The starting design is a nanobody of 118 residues, paired with a DUF4248 domain-containing protein from Prevotellaceae, and it has no reliably defined seat on that target. All structures and binding outcomes here are computed, and none was measured by experiment.

Target: MELSNRMYSKTELGLLYFPEATSKATARRHLMDWVKRCNPLWDELKKQGYQVGCQYFSPRQVAIIFEYLGEPDD

Starting design: QWQLVESGGGLVQAGGSLRLSCTASGFAASRFSVGWYRQTAGNEREWVAFISLSDTTEYADSVKGRFTISRDNAKNTVYLQMNSLKPEDTAVYYCATFNAVIRREPSWGQGTPVTVSS

Backbone model:
């Protein structure tokens, strides 16, 4: 499982977590729904520079997402 | 099917303590992050505490120093130890997992009510 040394787009990461989503937009929306509902994750992403409209997560943000939501399974 | 069940709530005097339990069935609690939330009537659920997959803990400012979250993998349970309770801690307490592999909204249990009297 790839970790933390690179950026992921919201869409790329969304598809890793939700490979059965009906569209790229749906996968991204599901991921963001999970992120926002996990309050400590959402707070930490904002502290690490997340802003509305960002299309990518930094490598540090990705590591935090994996820590809080678990790594996507293959 | 997997499920989370809250228990341990009740009536307690201010300054007292309670330990809430969040017991998992159908999955190993060690494989999921777990958060505790609370809700008063007419309000949205408020996050209280969180334990990650690596046992890193986080707390809302309103409970820091008073509440402790922990995991007991042998009992498949996550605990919330609540000390120095205040009337403003009165709420229904819920646990939830946020592992996205489940592919649906965080599953809410039925909750366990806590009342703190002065």
């Amino acid at each position: 499982m790839e970790l933390s040394n690179r950026m992921y787009s919201k869409t790329e990461l969304g598809l890793l977590y939700f490979p059965e989503a009906t569209s790229k937009a749906t996968a991204r929306r599901h991921l963001m729904d999970w992120v926002k509902r996990c309050n400590p994750l959402w707070d930490e992403l904002k502290k690490q520079g997340y802003q509305v409209g960002c299309q990518y997560f930094s490598p540090r943000q990705v590591a935090i997402i994996f820590e809080y939501l678990g790594e996507p399974d293959d | 099917q997997w499920q989370l069940v809250e228990s341990g709530g009740g009536l307690v005097q201010a300054g007292g303590s309670l330990r809430l339990s969040c017991t998992a069935s159908g999955f190993a609690a060690s494989r999921f992050s777990v958060g505790w939330y609370r809700q008063t009537a007419g309000n949205e659920r408020e996050w209280v505490a969180f334990i990650s997959l690596s046992d890193t803990t986080e707390y809302a400012d309103s409970v820091k120093g008073r509440f402790t979250i922990s995991r007991d993998n042998a009992k498949n349970t996550v605990y919330l130890q609540m000390n120095s309770l205040k009337p403003e801690d009165t709420a229904v307490y819920y646990c939830a997992t946020f592992n996205a592999v489940i592919r649906r909204e965080p599953s809410w249990g039925q909750g366990t009510p806590v009342t703190v009297s002065s």

Residues are numbered sequentially along each chain, without an antibody scheme. Every swap is in the binder, and each variant is built on the running best and compared with it.

If A100I is introduced in CDR3, the predicted verdict for binding is improvement. The binder now settles into a definite pose, with I100 against target Y17, F18, W34 and L69, and its backbone hydrogen-bonded to that of L69. Isoleucine probably fills this hydrophobic patch as alanine's lone methyl cannot. The swap is kept.

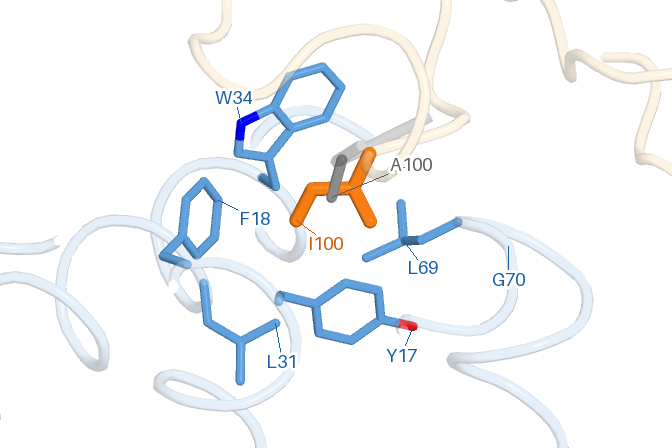
A100I beside target Y17, F18, W34 and L69, with the old side chain gray, the new one orange and target residues blue. Each close-up shows one of several predicted models, with close polar atoms joined by dashes; the text goes by what most predictions agree on, which may be fewer bonds.

The R31L variant, in CDR1, is expected to leave the binder less able to bind. R31 has no lasting contact with the target, yet with leucine the pose becomes uncertain. The contacts do not explain the loss, and arginine stays.

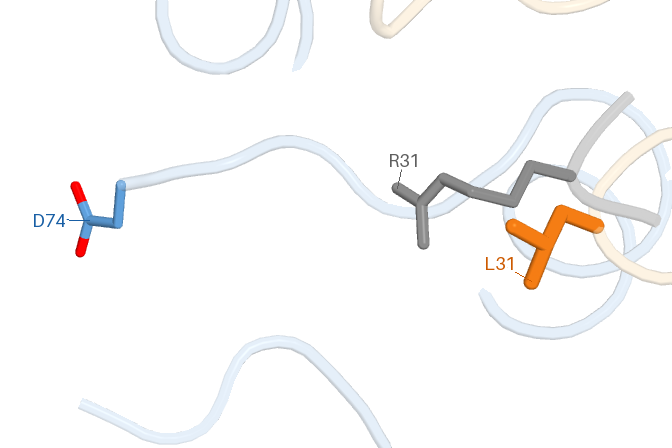
R31L, with target D74.

A29I in CDR1 together with R103L in CDR3 is predicted to favor binding strongly. Position 29 makes no stable contact before or after. L103 lies against target W34 as arginine did, offering the ring an uncharged, greasy neighbor. Binder F98 shifts from target R37 to W34, binder S52 meets target Y68, and binder L53 gains a backbone hydrogen bond with target E67. Neither swap can be credited alone, and both carry forward.

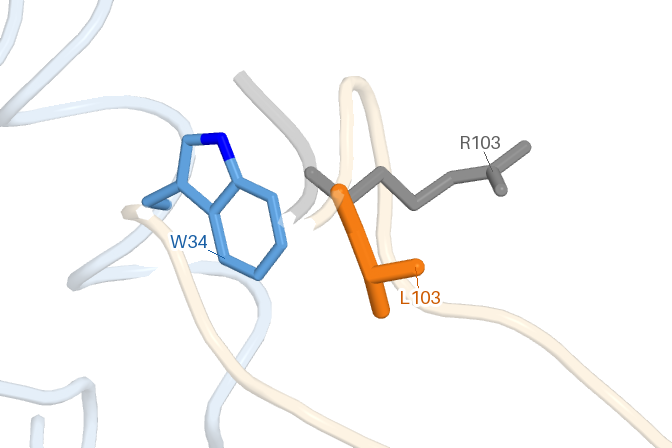
R103L, with target W34.

With I100L in place, the binder is modelled to bind far more loosely. Leucine keeps most of isoleucine's partners but loses target L31. Binder L103 and P106 also leave target W34 and R37, respectively, and new contacts, including a salt bridge from binder R104 to target E20, do not compensate. Since the two residues are isomers, the patch seems sensitive to where the side chain branches. I100 remains.

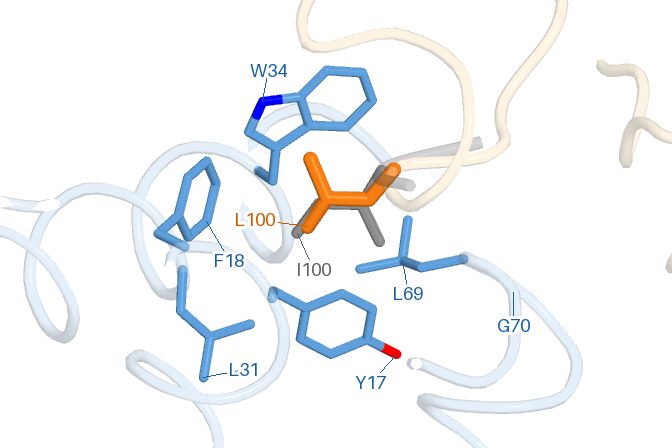
I100L among target Y17, F18, L31, W34 and L69.

As far as predicted binding goes, S54L in CDR2 with I100P is detrimental. L54 still touches target E67 but cannot supply serine's hydrogen bond. P100 loses target L31 and the backbone bond to L69, consistent with proline's lack of an amide hydrogen. Either loss could matter, and the pair is dropped.

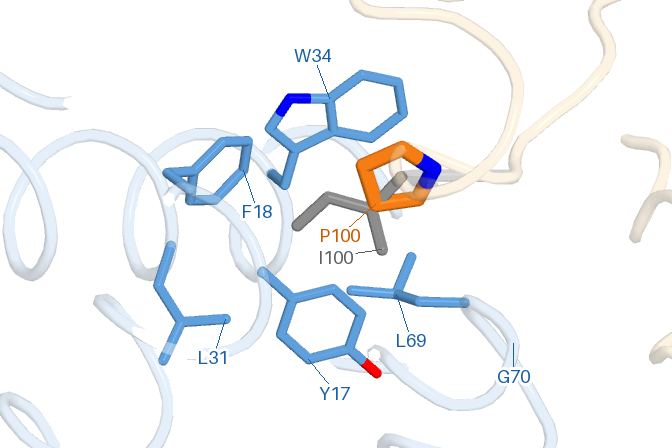
I100P among target Y17, F18, L31, W34 and L69.

The S54R variant is computed to be about as good a binder as the running best. Arginine rests against target E67 without the former hydrogen bond, and forms no salt bridge despite the opposite charges. That hydrogen bond appears dispensable, though with nothing gained, serine stays.

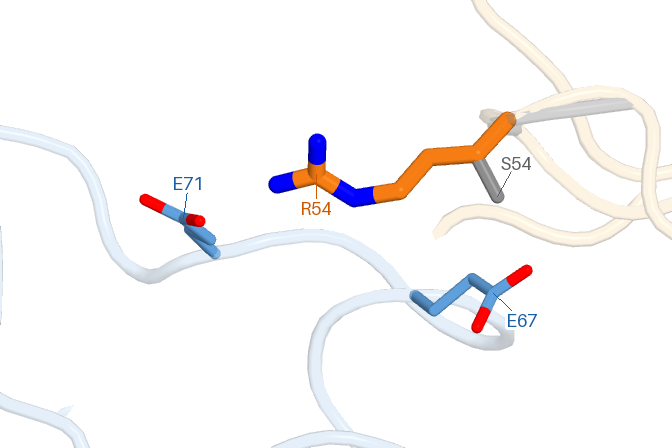
S54R, with target E67 and E71.

If E58V in CDR2 and F98Y in CDR3 are introduced, binding is expected to improve. Binder E58 hydrogen-bonds to target Y68 but sits near the like charge of target E44. Valine only grazes target P40 and Y68, and may help by removing that repulsion. Y98 keeps phenylalanine's contacts with target W34 and C38. In the binder's framework, Y37 now leans on target N39 and bonds to its backbone, while binder W47 gains a hydrogen bond to target D43. Both swaps are kept, their separate contributions unknown.

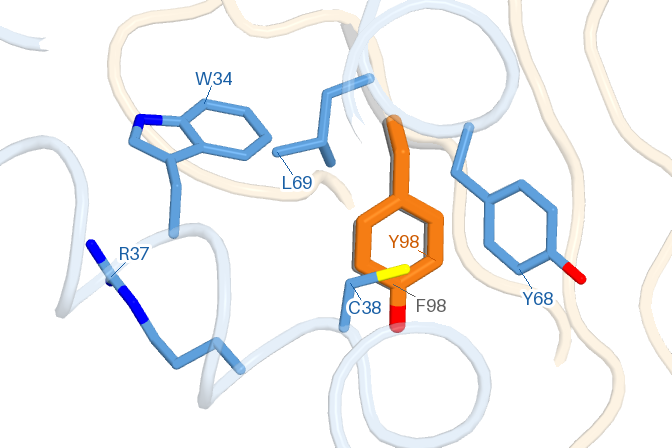
F98Y near target W34, R37 and C38.

Combining S33M in CDR1 with S52Y in CDR2 is predicted to leave the binder much less able to bind. S33 hydrogen-bonds to the backbone of target Y68, while S52 bonds to target E67 and nestles against E67 and Y68. With two bulky replacements, no dependable pose emerges. Crowding and lost bonds at either site are plausible causes, and both serines stay.

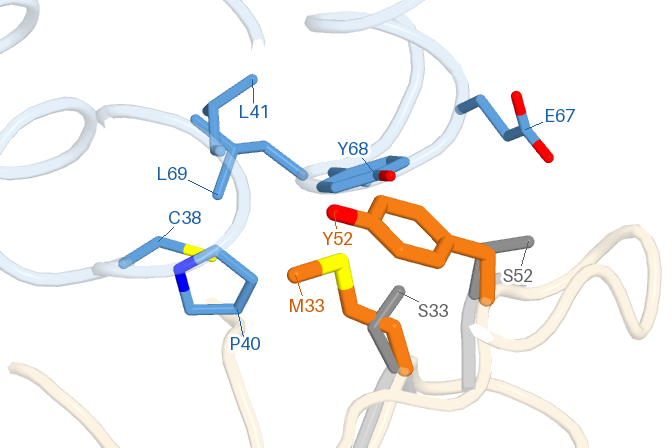
S52Y and S33M laid onto the earlier design's pose, near target E67, Y68 and L69.

F50M in CDR2 with E105D in CDR3 strongly disfavors modelled binding. M50 still meets target C38, P40 and Y68, and D105 retains the salt bridge to target R37. However, binder Y37 and W47 lose their hydrogen bonds to target N39 and D43. Losing a flat ring or shortening the acid may shift the binder enough to loosen its framework contacts. Neither swap is kept.

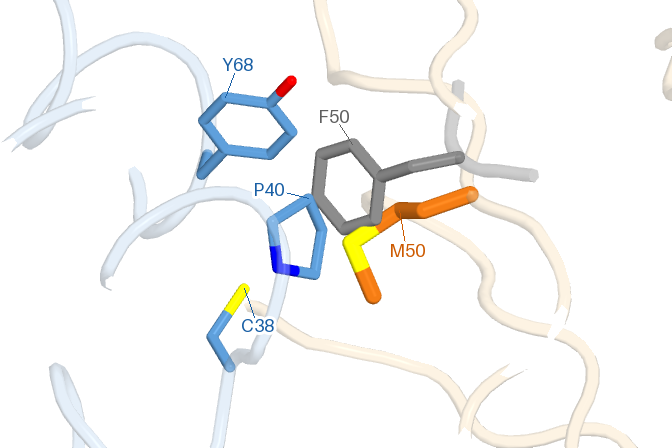
F50M, with target C38, P40 and Y68.

Once I100W is made, the binder is expected to hold the target far more loosely. Tryptophan touches target W34 and L69 but gives up Y17, F18 and the backbone bond to L69. Its broad ring is probably too large to sit where isoleucine does, so I100 stays.

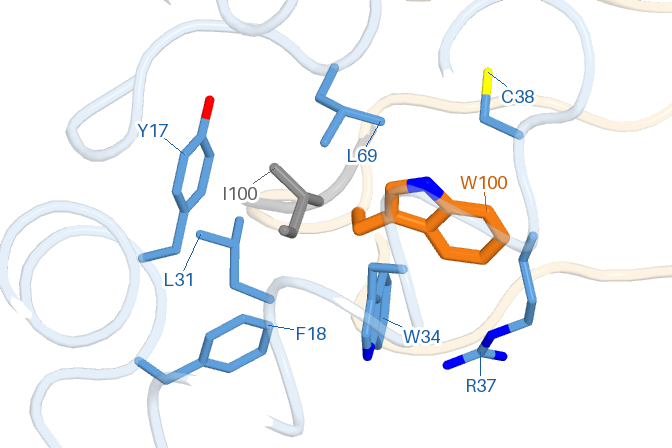
I100W, with target Y17, F18, W34 and L69.

For computed binding, S33F is severely detrimental and is set aside. Phenylalanine has no hydroxyl to offer the backbone of target Y68, and the binder can no longer be placed with confidence. A change at position 33 alone is thus enough to unsettle the model.

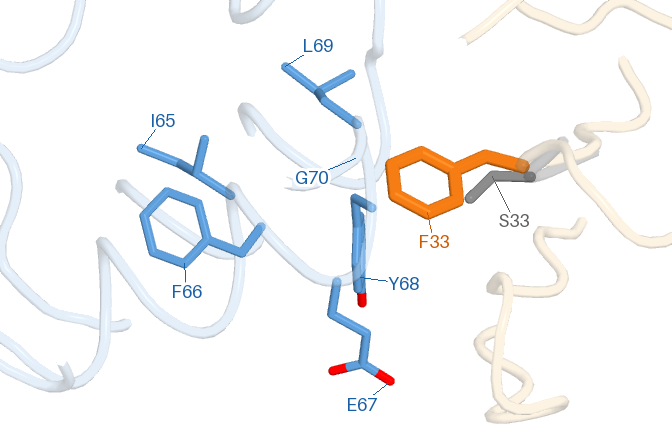
S33F laid onto the earlier design's pose, near target E67, Y68 and L69.

The variant pairing V58A with the CDR3 swap N99G is predicted to be a far worse binder than the running best. V58 only brushes target P40 and Y68, as N99 does target W34, L69 and G70, yet without them the pose is unresolved. Such light contacts hardly explain the loss. Glycine might make CDR3 too flexible, but its effect is not isolated, and both swaps are discarded.

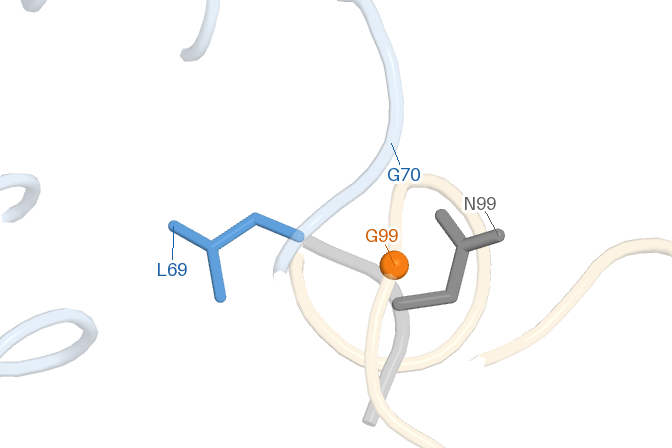
N99G, with target L69 and G70.

If S33N is introduced, the computed verdict is severe impairment. Although asparagine can form hydrogen bonds, no clear pose survives. As with methionine and phenylalanine, the likely difficulty is that the space beside the backbone of target Y68 suits something as small as serine, which is retained.

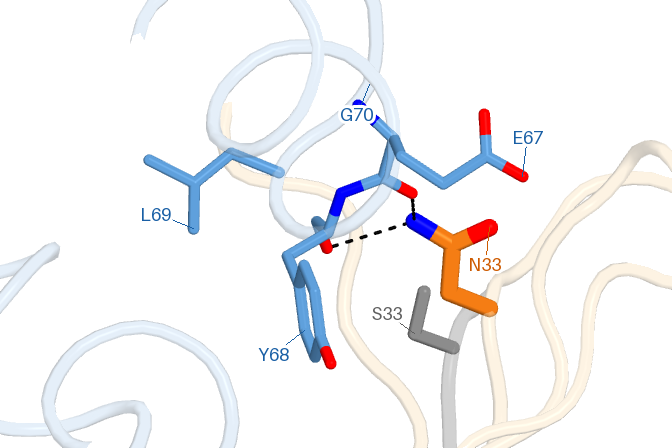
S33N near target E67, Y68, L69 and G70.

The E105M variant is expected to leave the binder far less able to bind. It trades the salt bridge with target R37 for contact with target W34, while binder Y98 and P106 lose their hold on that ring. Nonpolar contact seems a poor substitute for the charge pair, and glutamate stays.

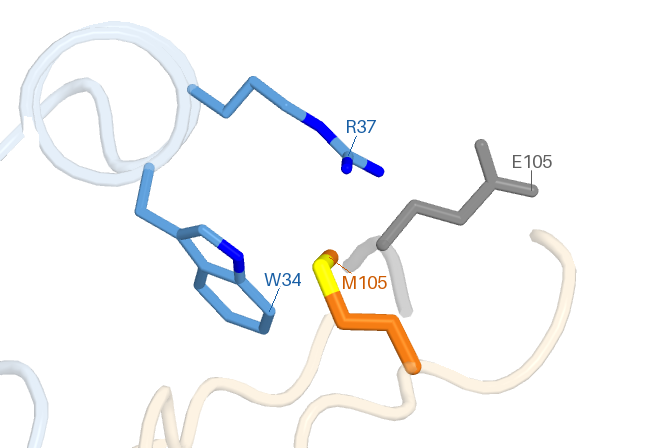
E105M with target W34 and R37, the old binder laid onto the new pose.

S52V is predicted to disfavor binding. Valine preserves the packing against target E67 and Y68 but cannot hydrogen-bond to E67, and binder T56 loses its own bond there too. Serine, which is kept, probably helps organize the polar contacts around this acid.

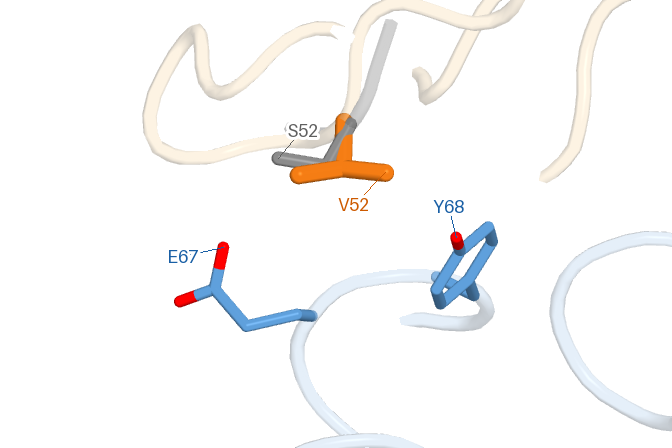
S52V, with target E67 and Y68.

With V101K and P106Y in CDR3, the binder is modelled to bind more loosely. Position 101 moves from target Y17 to P72 and D74, without forming a salt bridge. Proline at 106 rests on target W34 and R37, whereas tyrosine finds no consistent partner. Either change could be costly, and neither carries forward.

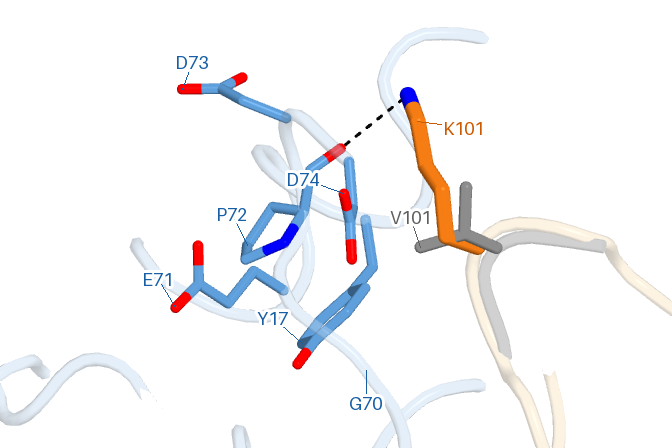
V101K, with target Y17, P72 and D74.

As far as expected binding goes, L53P in CDR2 with E105L is highly detrimental. The pose becomes indeterminate. Proline may disrupt the backbone bond to target E67, and leucine cannot form the salt bridge to target R37. Their shares of the loss cannot be separated, and both are dropped.

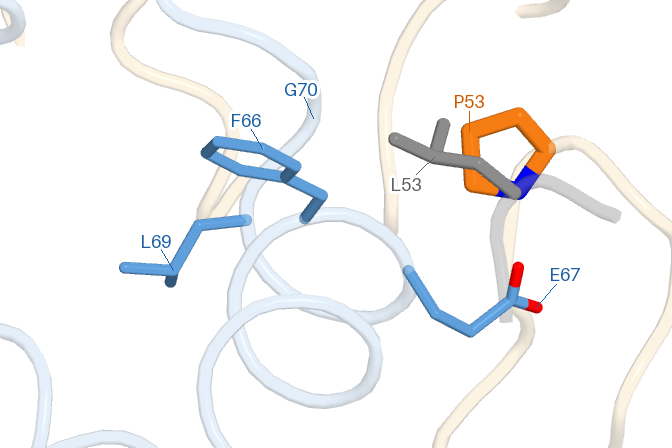
L53P near target F66, E67, L69 and G70.

The variant with P106Y alone is predicted to be a worse binder than the running best. Position 106 again loses target W34 and R37, and binder Y98 again parts from W34. Proline stays, its compact ring probably supporting both packing and loop shape. This swap could account for the loss seen alongside V101K, leaving lysine's own effect unsettled.

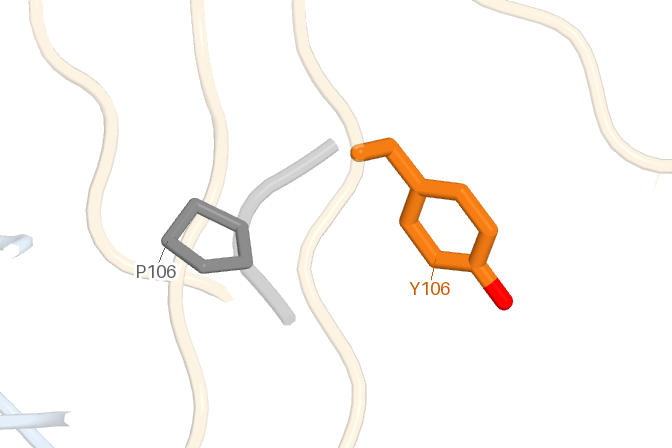
P106Y, the old binder laid onto the new pose, with no target residue near enough to draw.

The best design overall carries A29I, E58V, F98Y, A100I and R103L. It has a confidently modelled interface and is predicted to bind far better than the start.

Final design: QWQLVESGGGLVQAGGSLRLSCTASGFAISRFSVGWYRQTAGNEREWVAFISLSDTTVYADSVKGRFTISRDNAKNTVYLQMNSLKPEDTAVYYCATYNIVILREPSWGQGTPVTVSS

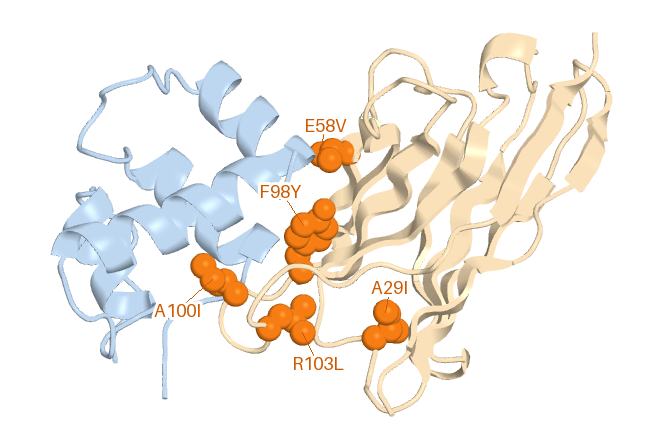
The whole final complex, with the target pale blue, the binder pale orange and the side chains that differ from the start as orange spheres.

The predictions favor a binder whose CDR3 covers the target's hydrophobic patch with closely fitting side chains. Isoleucine at 100 is central, meeting target Y17, F18, W34 and L69 and bonding to the L69 backbone. Binder Y98, L103 and P106 gather around target W34, binder V101 touches target Y17, and glutamate at 105 pairs with target R37. Beside this patch, target E67 and Y68 suit small hydroxyl-bearing partners, above all serines at binder positions 33 and 52, supported by T56 and the backbone of L53, while position 54 tolerates arginine. The binder's aromatic Y37, W47 and F50 cover the target stretch from C38 to D43, and an uncharged residue at binder position 58 may avoid repulsion from target E44.

The predictions argue against enlarging binder S33, removing the hydroxyl of S52 or the charge of E105, and placing tyrosine at 106 or leucine at 31. Added hydrophobic bulk is no general remedy, since even at position 100, in the middle of the nonpolar patch, leucine and tryptophan are both expected to bind far worse than isoleucine.